# Shaping a minibinder for a glyoxalase-related protein

The target is a glyoxalase-related protein domain-containing protein from Ketogulonicigenium vulgare, possibly represented here by a single domain. Its site combines arginine-bearing strands with loops, one of which presents a run of nonpolar and charged side chains.

Target sequence: MARIDHLKTEARALRAQNPHLTHSAALESVAQSHGYRDWNTASADAQRPLELGAPVAGHYLGHAFTGRLLDVQTLDASGRQRLTVQFDTPIDVVESQHFSAYRQRATATVEANGVSPARLGNGTPQMQIWRDSRRM

The starting binder, 84 residues in three helices: NPVIADITGNVARQAVLEEDFEFFKKVIRKGIRAVLRYLKEQVKSGELSKREARKLKREFFRAMRIIFKINEKLQAKLEKEANQ

Here is the predicted structure of the unmutated complex.
Amino acid sequence: MARIDHLKTEARALRAQNPHLTHSAALESVAQSHGYRDWNTASADAQRPLELGAPVAGHYLGHAFTGRLLDVQTLDASGRQRLTVQFDTPIDVVESQHFSAYRQRATATVEANGVSPARLGNGTPQMQIWRDSRRM
Amino acid sequence: NPVIADITGNVARQAVLEEDFEFFKKVIRKGIRAVLRYLKEQVKSGELSKREARKLKREFFRAMRIIFKINEKLQAKLEKEANQ
């Protein structure tokens, strides 16, 4: 799964609501809504490595987040990384009516595509992360 | 018991995923507090006898020891990968 996949998902949703749009037109529209000139520019940005201090967005344990990348540790030649993210808004990582555990900062291992191999029981990745282009 | 099962399941979910050992210990502590509070309330209300609560407490702590070891294995795996 590539770090551009969240934009592809948005484009599919846009086409569902606007069936007259071609696939290409939907991708261009989504790229422009995220502050890119065009889809090719968005795609090229998605291939750039995430750097220390970068503004990031994604999902952690199924919860949408924005934040900053505080630490990056490369684990092997396959491109696996151990990342530490400072969330802009704390996430309650416990889905219980009986207790809460909020965190502002989380560490997760992701593959080169920004997706954790670790999954929740429903198949949701522990983390999916990408550069937050709206804050560049 | 549905309350204890919910708490145990949530701690277990974190054990397999949580790469920050100190935060995981925090999750365990919060789960333990919630179970102990729940059992105290159930005994006070008469919904459980002291004997029943003691049995549930033993079973819960047995589960917590297993869950803690799961996260210890995760930490050992991460440490090995970081040192290679």
């Amino acid at each position: 799964m590539a770090r551009i996949d969240h934009l592809k998902t948005e484009a599919r949703a846009l086409r569902a609501q606007n069936p007259h749009l071609t696939h290409s037109a939907a991708l261009e529209s989504v790229a422009q809504s995220h502050g890119y000139r065009d889809w090719n520019t968005a795609s090229a940005d998605a291939q750039r490595p995430l750097e220390l201090g970068a503004p990031v967005a994604g999902h952690y344990l199924g919860h949408a987040f924005t934040g900053r990348l505080l630490d990056v540790q490369t684990l092997d030649a396959s491109g696996r990384q151990r990342l530490t993210v400072q969330f802009d808004t704390p996430i309650d990582v416990v889905e219980s009516q009986h207790f809460s555990a909020y965190r502002q900062r989380a560490t997760a291992t992701v593959e080169a595509n920004g997706v954790s191999p670790a999954r929740l029981g429903n198949g949701t990745p522990q983390m999916q992360i990408w550069r937050d282009s709206r804050r560049m | 018991n549905p309350v204890i099962a919910d708490i145990t399941g949530n701690v277990a979910r974190q054990a397999v995923l949580e790469e920050d050992f100190e935060f995981f210990k925090k999750v365990i502590r919060k789960g333990i507090r919630a179970v102990l509070r729940y059992l105290k309330e159930q005994v006070k209300s008469g919904e459980l006898s002291k004997r029943e609560a003691r049995k549930l407490k033993r079973e819960f702590f047995r589960a917590m020891r297993i869950i803690f070891k799961i996260n210890e294995k995760l930490q050992a795996k991460l440490e090995k990968e970081a040192n290679q």

All structures and outcomes here are computed rather than measured, so treat them as likely but untested. Each round makes one or two swaps in the template, the best binder so far. Swaps always refer to binder residues.

## Helix 2 and the loop around target F99

Round 1. Briefly: K30L and binding?

Prediction: No real effect. Lysine 30, on helix 2, rests against target F99 and A101, and leucine keeps both contacts. This suggests that the lysine's hydrocarbon stem matters more here than its charge. The starting design remains the template.

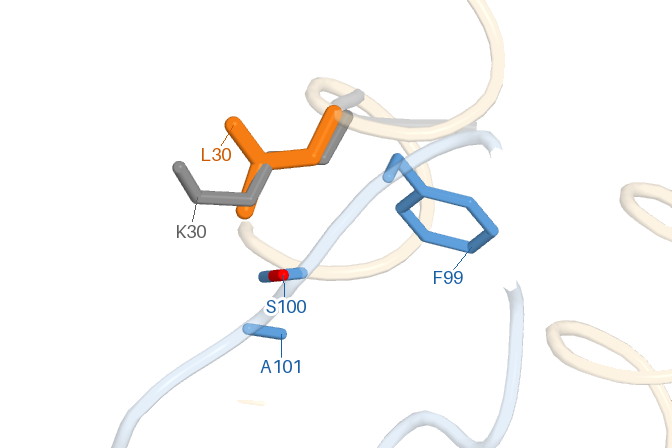
K30L beside target F99, S100 and A101, with the old side chain gray, the new one orange and target residues blue. Each close-up shows one of several predicted models, with close polar atoms joined by dashes; a bond that most other predictions lack is treated as absent in the text.

Round 2. Can K30T be regarded as beneficial for engagement of the target?

Prediction: No, it is detrimental. Threonine still meets target F99 but loses A101, while binder V11 gains contact with F99. A short, branched side chain may cover this loop less well, and it generally suits a helix poorly. K30 stays.

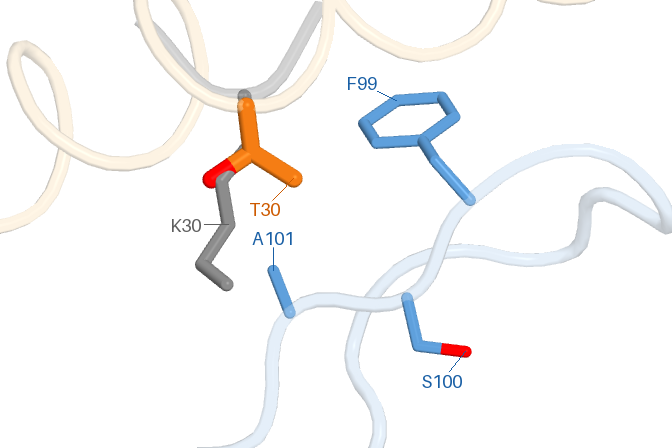
K30T with target F99, S100 and A101.

## The strand face and its neighboring loops

Round 3. What is the call on R13Y with E19Q: keep, cut, or indifferent?

Prediction: Cut; modelled binding worsens. In the binder's loop, E19 forms a salt bridge with target R82, lies against T107 and A108, and hydrogen-bonds to T109. Glutamine gives up all of these, and tyrosine 13 on helix 1 only grazes target L120. The lost glutamate network is a plausible cause, though neither swap is tested alone.

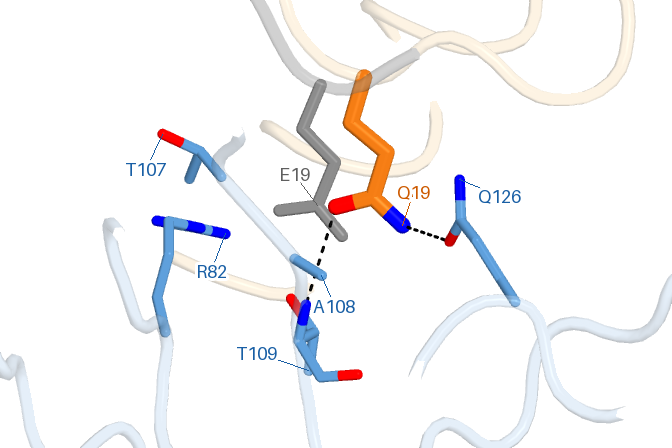
E19Q with target R82, T107, A108, T109 and Q126.

Round 4. Is the effect of V11I with K26H on affinity positive, negative, or null?

Prediction: Null. The larger isoleucine on helix 1 settles against target F99, which valine only brushes. Histidine 26 finds no lasting partner, and binder K30 loses target A101. These changes may cancel, or each may matter little. Neither swap is kept.

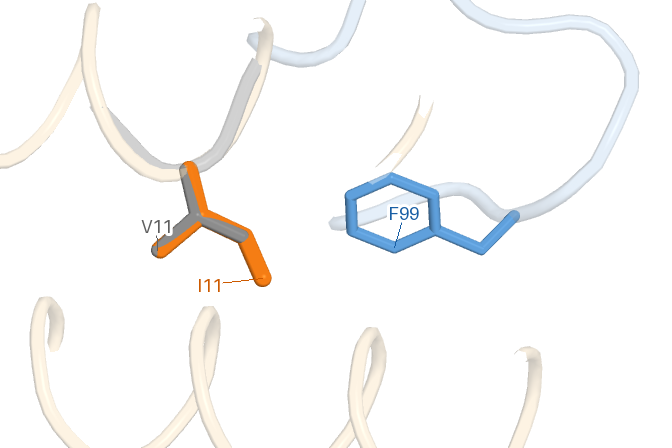
V11I beside target F99.

Round 5. Suppose K30M and G31S were present. Would this become a poorer binder?

Prediction: Yes, a poorer one. Methionine retains target F99 but not A101, serine gains contact with F99, and binder R13 leaves target L120. A hydroxyl may be a poor partner for the aromatic ring, but the pairing leaves the cause open. Both swaps are dropped.

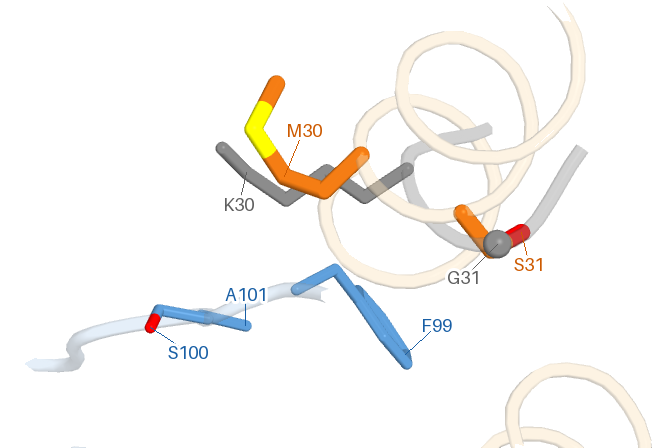
K30M and G31S with target F99, S100 and A101.

## Around target R103

Round 6. Does E18K with F23Y improve binding, or is it a liability?

Prediction: It's a liability. Reversing the charge at loop position 18 trades a salt bridge with target R103 for contact with A118. On helix 2, tyrosine keeps phenylalanine's contacts with target V93 and R103, but replaces packing on A101 and Y102 with a hydrogen bond to the A101 backbone. Binder L17 also loses its hydrogen bond to target Q126. The lost polar links may outweigh the new one, and the template stands.

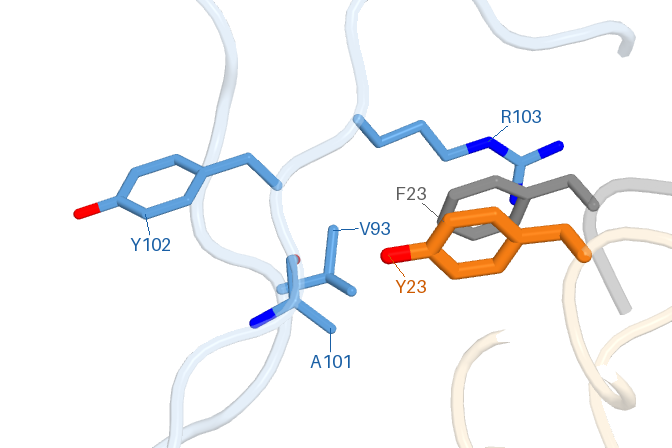
F23Y with target V93, A101, Y102 and R103.

Round 7. Briefly: F23I plus A82P, and binding?

Prediction: The pair impairs it. Isoleucine meets target R103 and R105, leaving V93, A101 and Y102, and binder D20 loses its salt bridge to R103. Proline hardly reaches the target and may disturb the end of helix 3, where binder L78 comes off target R82. Neither swap carries forward.

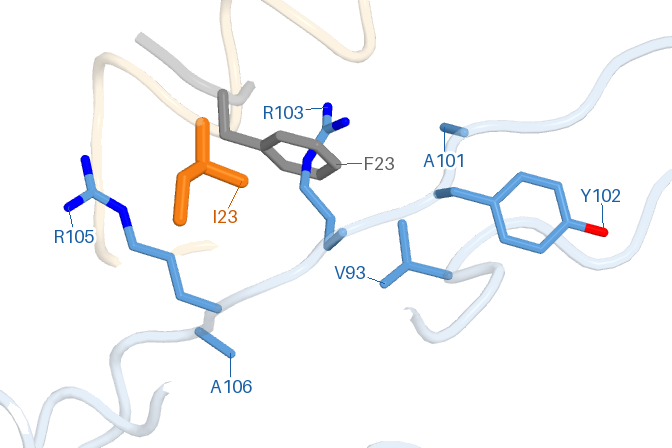
F23I with target V93, A101, Y102, R103 and R105.

## Helices 1 and 2 along target V93 to A101

Round 8. Can Q14L with G31A be regarded as beneficial for engagement of the target?

Prediction: Yes, it is beneficial. Leucine 14 gives up glutamine's hydrogen bond to the target V93 backbone but still lies against that valine. Alanine 31 brings a methyl group to target F99, and binder L17 gains target R119. Better nonpolar matching and a steadier helix 2 could both contribute. The pair enters the template.

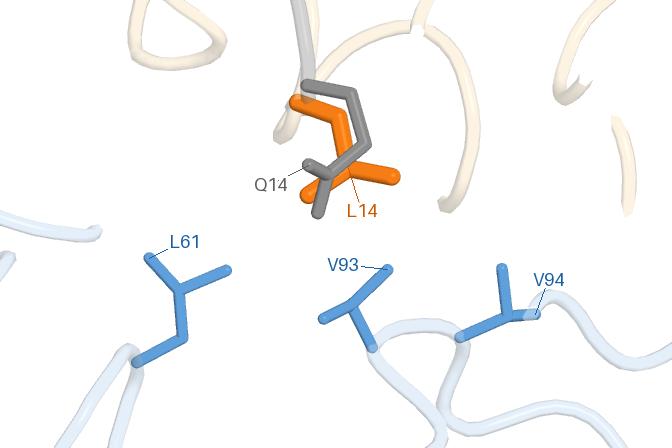
Q14L with target L61, V93 and V94.

Round 9. What is the call on R13I with A31N: keep, cut, or indifferent?

Prediction: Cut; expected binding is far worse. Isoleucine cannot make arginine's hydrogen bond to the target V93 backbone, and it only skims L120. Asparagine 31 still meets target F99, but with a larger, polar group. Binder I7 and N10 lose packing on target H98 and E95, respectively, suggesting that helix 1 sits less snugly.

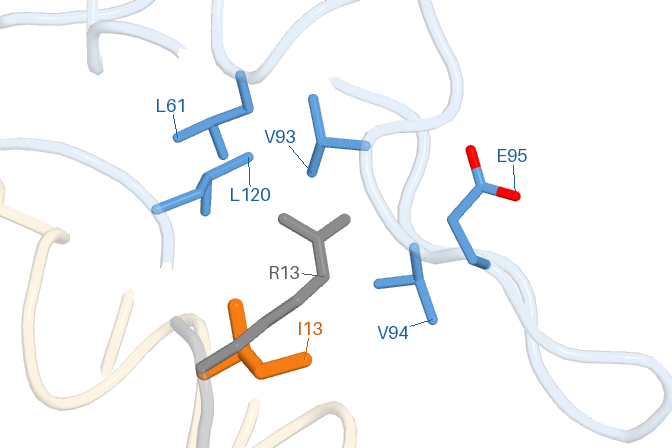
R13I with target L61, V93, V94, E95 and L120.

Round 10. Is the effect of N10E on affinity positive, negative, or null?

Prediction: Positive. Glutamate on helix 1 preserves the contacts with target V94, E95 and F99, including the hydrogen bond to the E95 backbone, and adds S96. Binder R13 shifts from target L120 to E95, perhaps offsetting the repulsion between the two glutamates. Binder K26 gains a hydrogen bond to the target Y102 backbone, although binder L17 loses some packing. N10E joins the template.

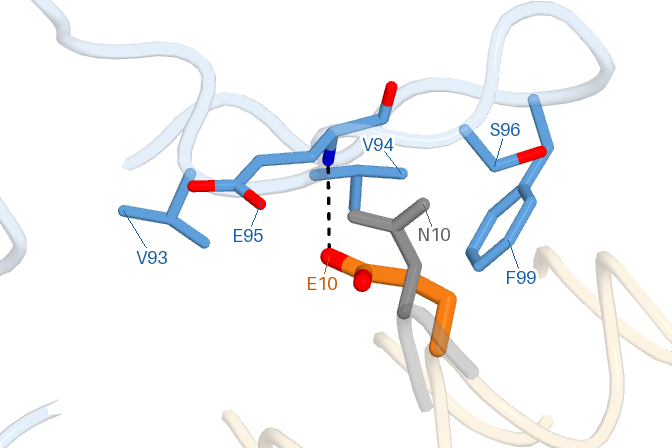
N10E with target V93, V94, E95, S96 and F99.

Round 11. Suppose R13I and A82W were present. Would this become a poorer binder?

Prediction: Yes, a poorer one. Removing arginine 13 costs the salt bridge to target E95 and the hydrogen bond to V93, and binder E10 slips off target S96. Tryptophan on helix 3 leans on target R82, which alanine scarcely reaches. The helix 1 losses may outweigh that gain, and both swaps are discarded.

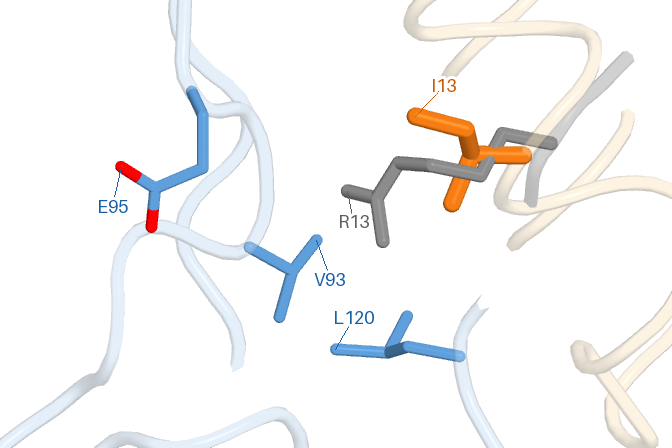
R13I with target V93, E95 and L120.

Round 12. Does K30W improve binding, or is it a liability?

Prediction: It's a liability. Tryptophan contacts target A101 in place of F99. Binder R13 loses its salt bridge to target E95, and binder K26 its hydrogen bond to target Y102. The bulky ring seems to unsettle the fit along this loop, so lysine stays.

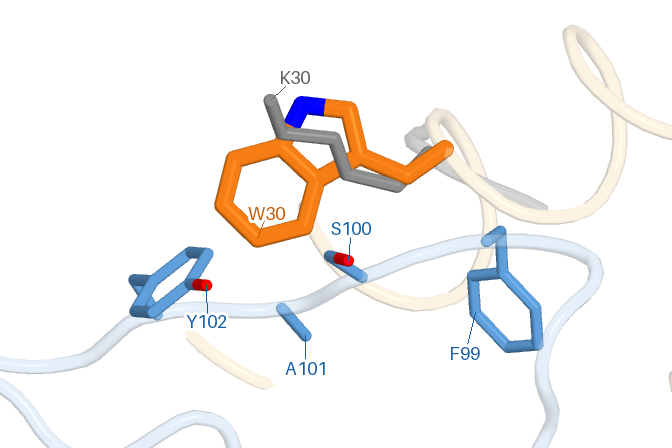
K30W with target F99, S100, A101 and Y102.

## The target's arginines: R80, R82 and R103

Round 13. Briefly: R13Q plus F23R, and binding?

Prediction: No appreciable effect. Glutamine 13 exchanges the links to target V93 and E95 for contact with L120. Arginine 23 leaves target V93 and A101 and sits against the like-charged R103. New packing by binder L17, K30 and A34 may compensate, but the contacts do not clearly explain the tie. The template is unchanged.

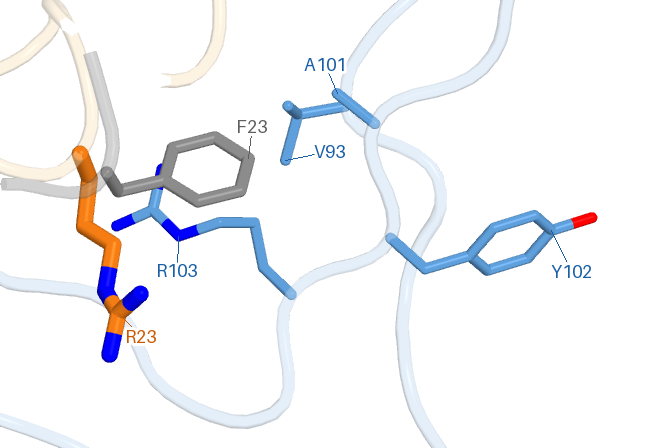
F23R with target V93, A101, Y102 and R103.

Round 14. Can E81M be regarded as beneficial for engagement of the target?

Prediction: No, it is inconsequential. Near the end of helix 3, a salt bridge with target R80 gives way to methionine packing against L75 and R80. This edge of the site appears to accept either chemistry. E81 is retained.

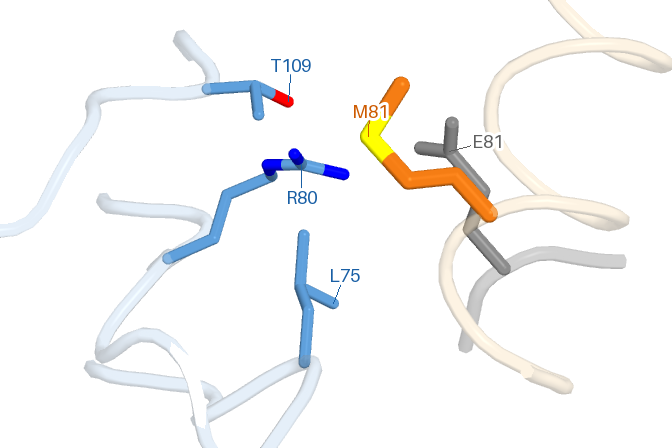
E81M with target L75, R80 and T109.

Round 15. What is the call on V3Y with D20H: keep, cut, or indifferent?

Prediction: Cut; computed binding worsens. Tyrosine 3 meets target H98, as valine does. In the binder's loop, histidine 20 loses aspartate's salt bridge and only brushes target R103 and T107. Binder L14 also leaves target V93. The missing charge pair is a reasonable suspect, though the tyrosine may share the blame.

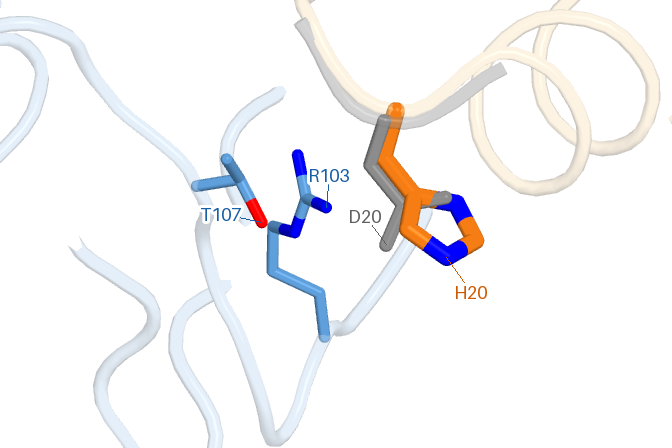
D20H with target R103 and T107.

Round 16. Is the effect of E18T with F23D on affinity positive, negative, or null?

Prediction: Positive. Threonine 18 gives up a salt bridge to target R103 and a hydrogen bond to Y60, instead lying against R103 and hydrogen-bonding to it. Aspartate 23 keeps contact with target R103 but leaves V93 and A101. Moving a negative charge from position 18 to 23 may suit this arginine, though no new salt bridge appears and the contacts do not fully explain the gain. Both swaps enter the template.

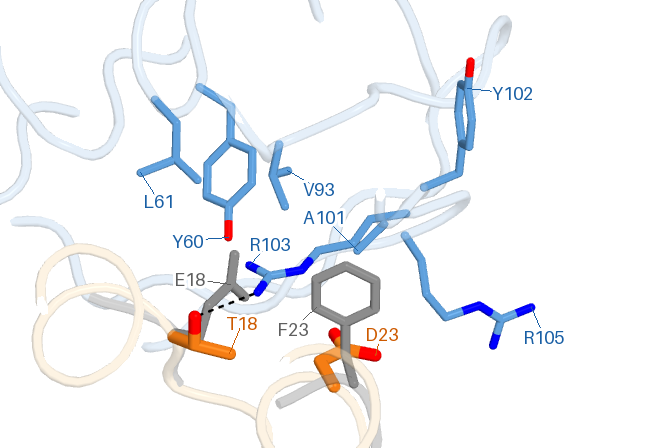
F23D and E18T with target Y60, V93, A101, R103 and their neighbors.

Round 17. Suppose R13K and A82E were present. Would this become a poorer binder?

Prediction: No, about as good as before. Lysine 13 keeps the positive charge but loses arginine's bonds to target V93 and E95. On helix 3, glutamate gains contact with target Q73 and a salt bridge to target R82. The loss and gain may balance, and neither swap is adopted.

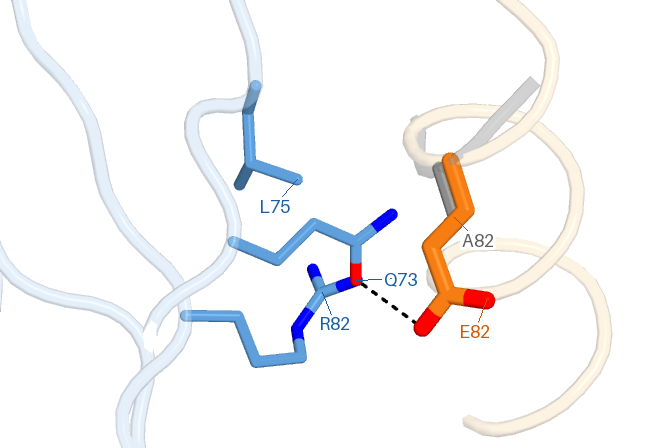
Binder swap A82E with target Q73, L75 and R82.

## The whole interface

The best design carries N10E, Q14L, E18T, F23D and G31A. It is predicted to bind far better than the start, and its interface is modelled with confidence.

Final sequence: NPVIADITGEVARLAVLTEDFEDFKKVIRKAIRAVLRYLKEQVKSGELSKREARKLKREFFRAMRIIFKINEKLQAKLEKEANQ

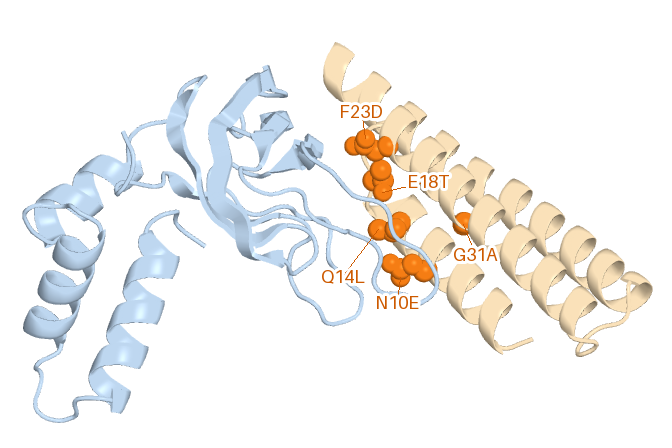
The final complex, with the target pale blue, the binder pale orange and side chains that differ from the start as orange spheres.

Along the target loop from V93 to F99, the predictions favor nonpolar packing edged with polar links. Binder V3, I7, L14 and A31 supply packing, D6 hydrogen-bonds to target S96, and E10 and R13 bond to the loop's backbone. Nearby, binder L17 rests on target L61, L120 and Q126. Only glutamate 10 shows a predicted gain by itself, while leucine 14 and alanine 31 are favored as a pair. Position 30 accepts lysine or leucine.

Facing the target's arginines, the predictions favor mostly acidic and small polar side chains. Binder E19 links to target R82 and T109, and binder T18 and D23, also favored as a pair, meet target R103. On helix 3, L78 contacts target R82, while position 81 takes glutamate or methionine.

The predictions argue against threonine or tryptophan at binder position 30. Less certainly, because the evidence comes from paired swaps, they discourage isoleucine or tyrosine at 13 or 23, serine or asparagine at 31, lysine at 18, proline at 82, and removal of the acids at 19 and 20.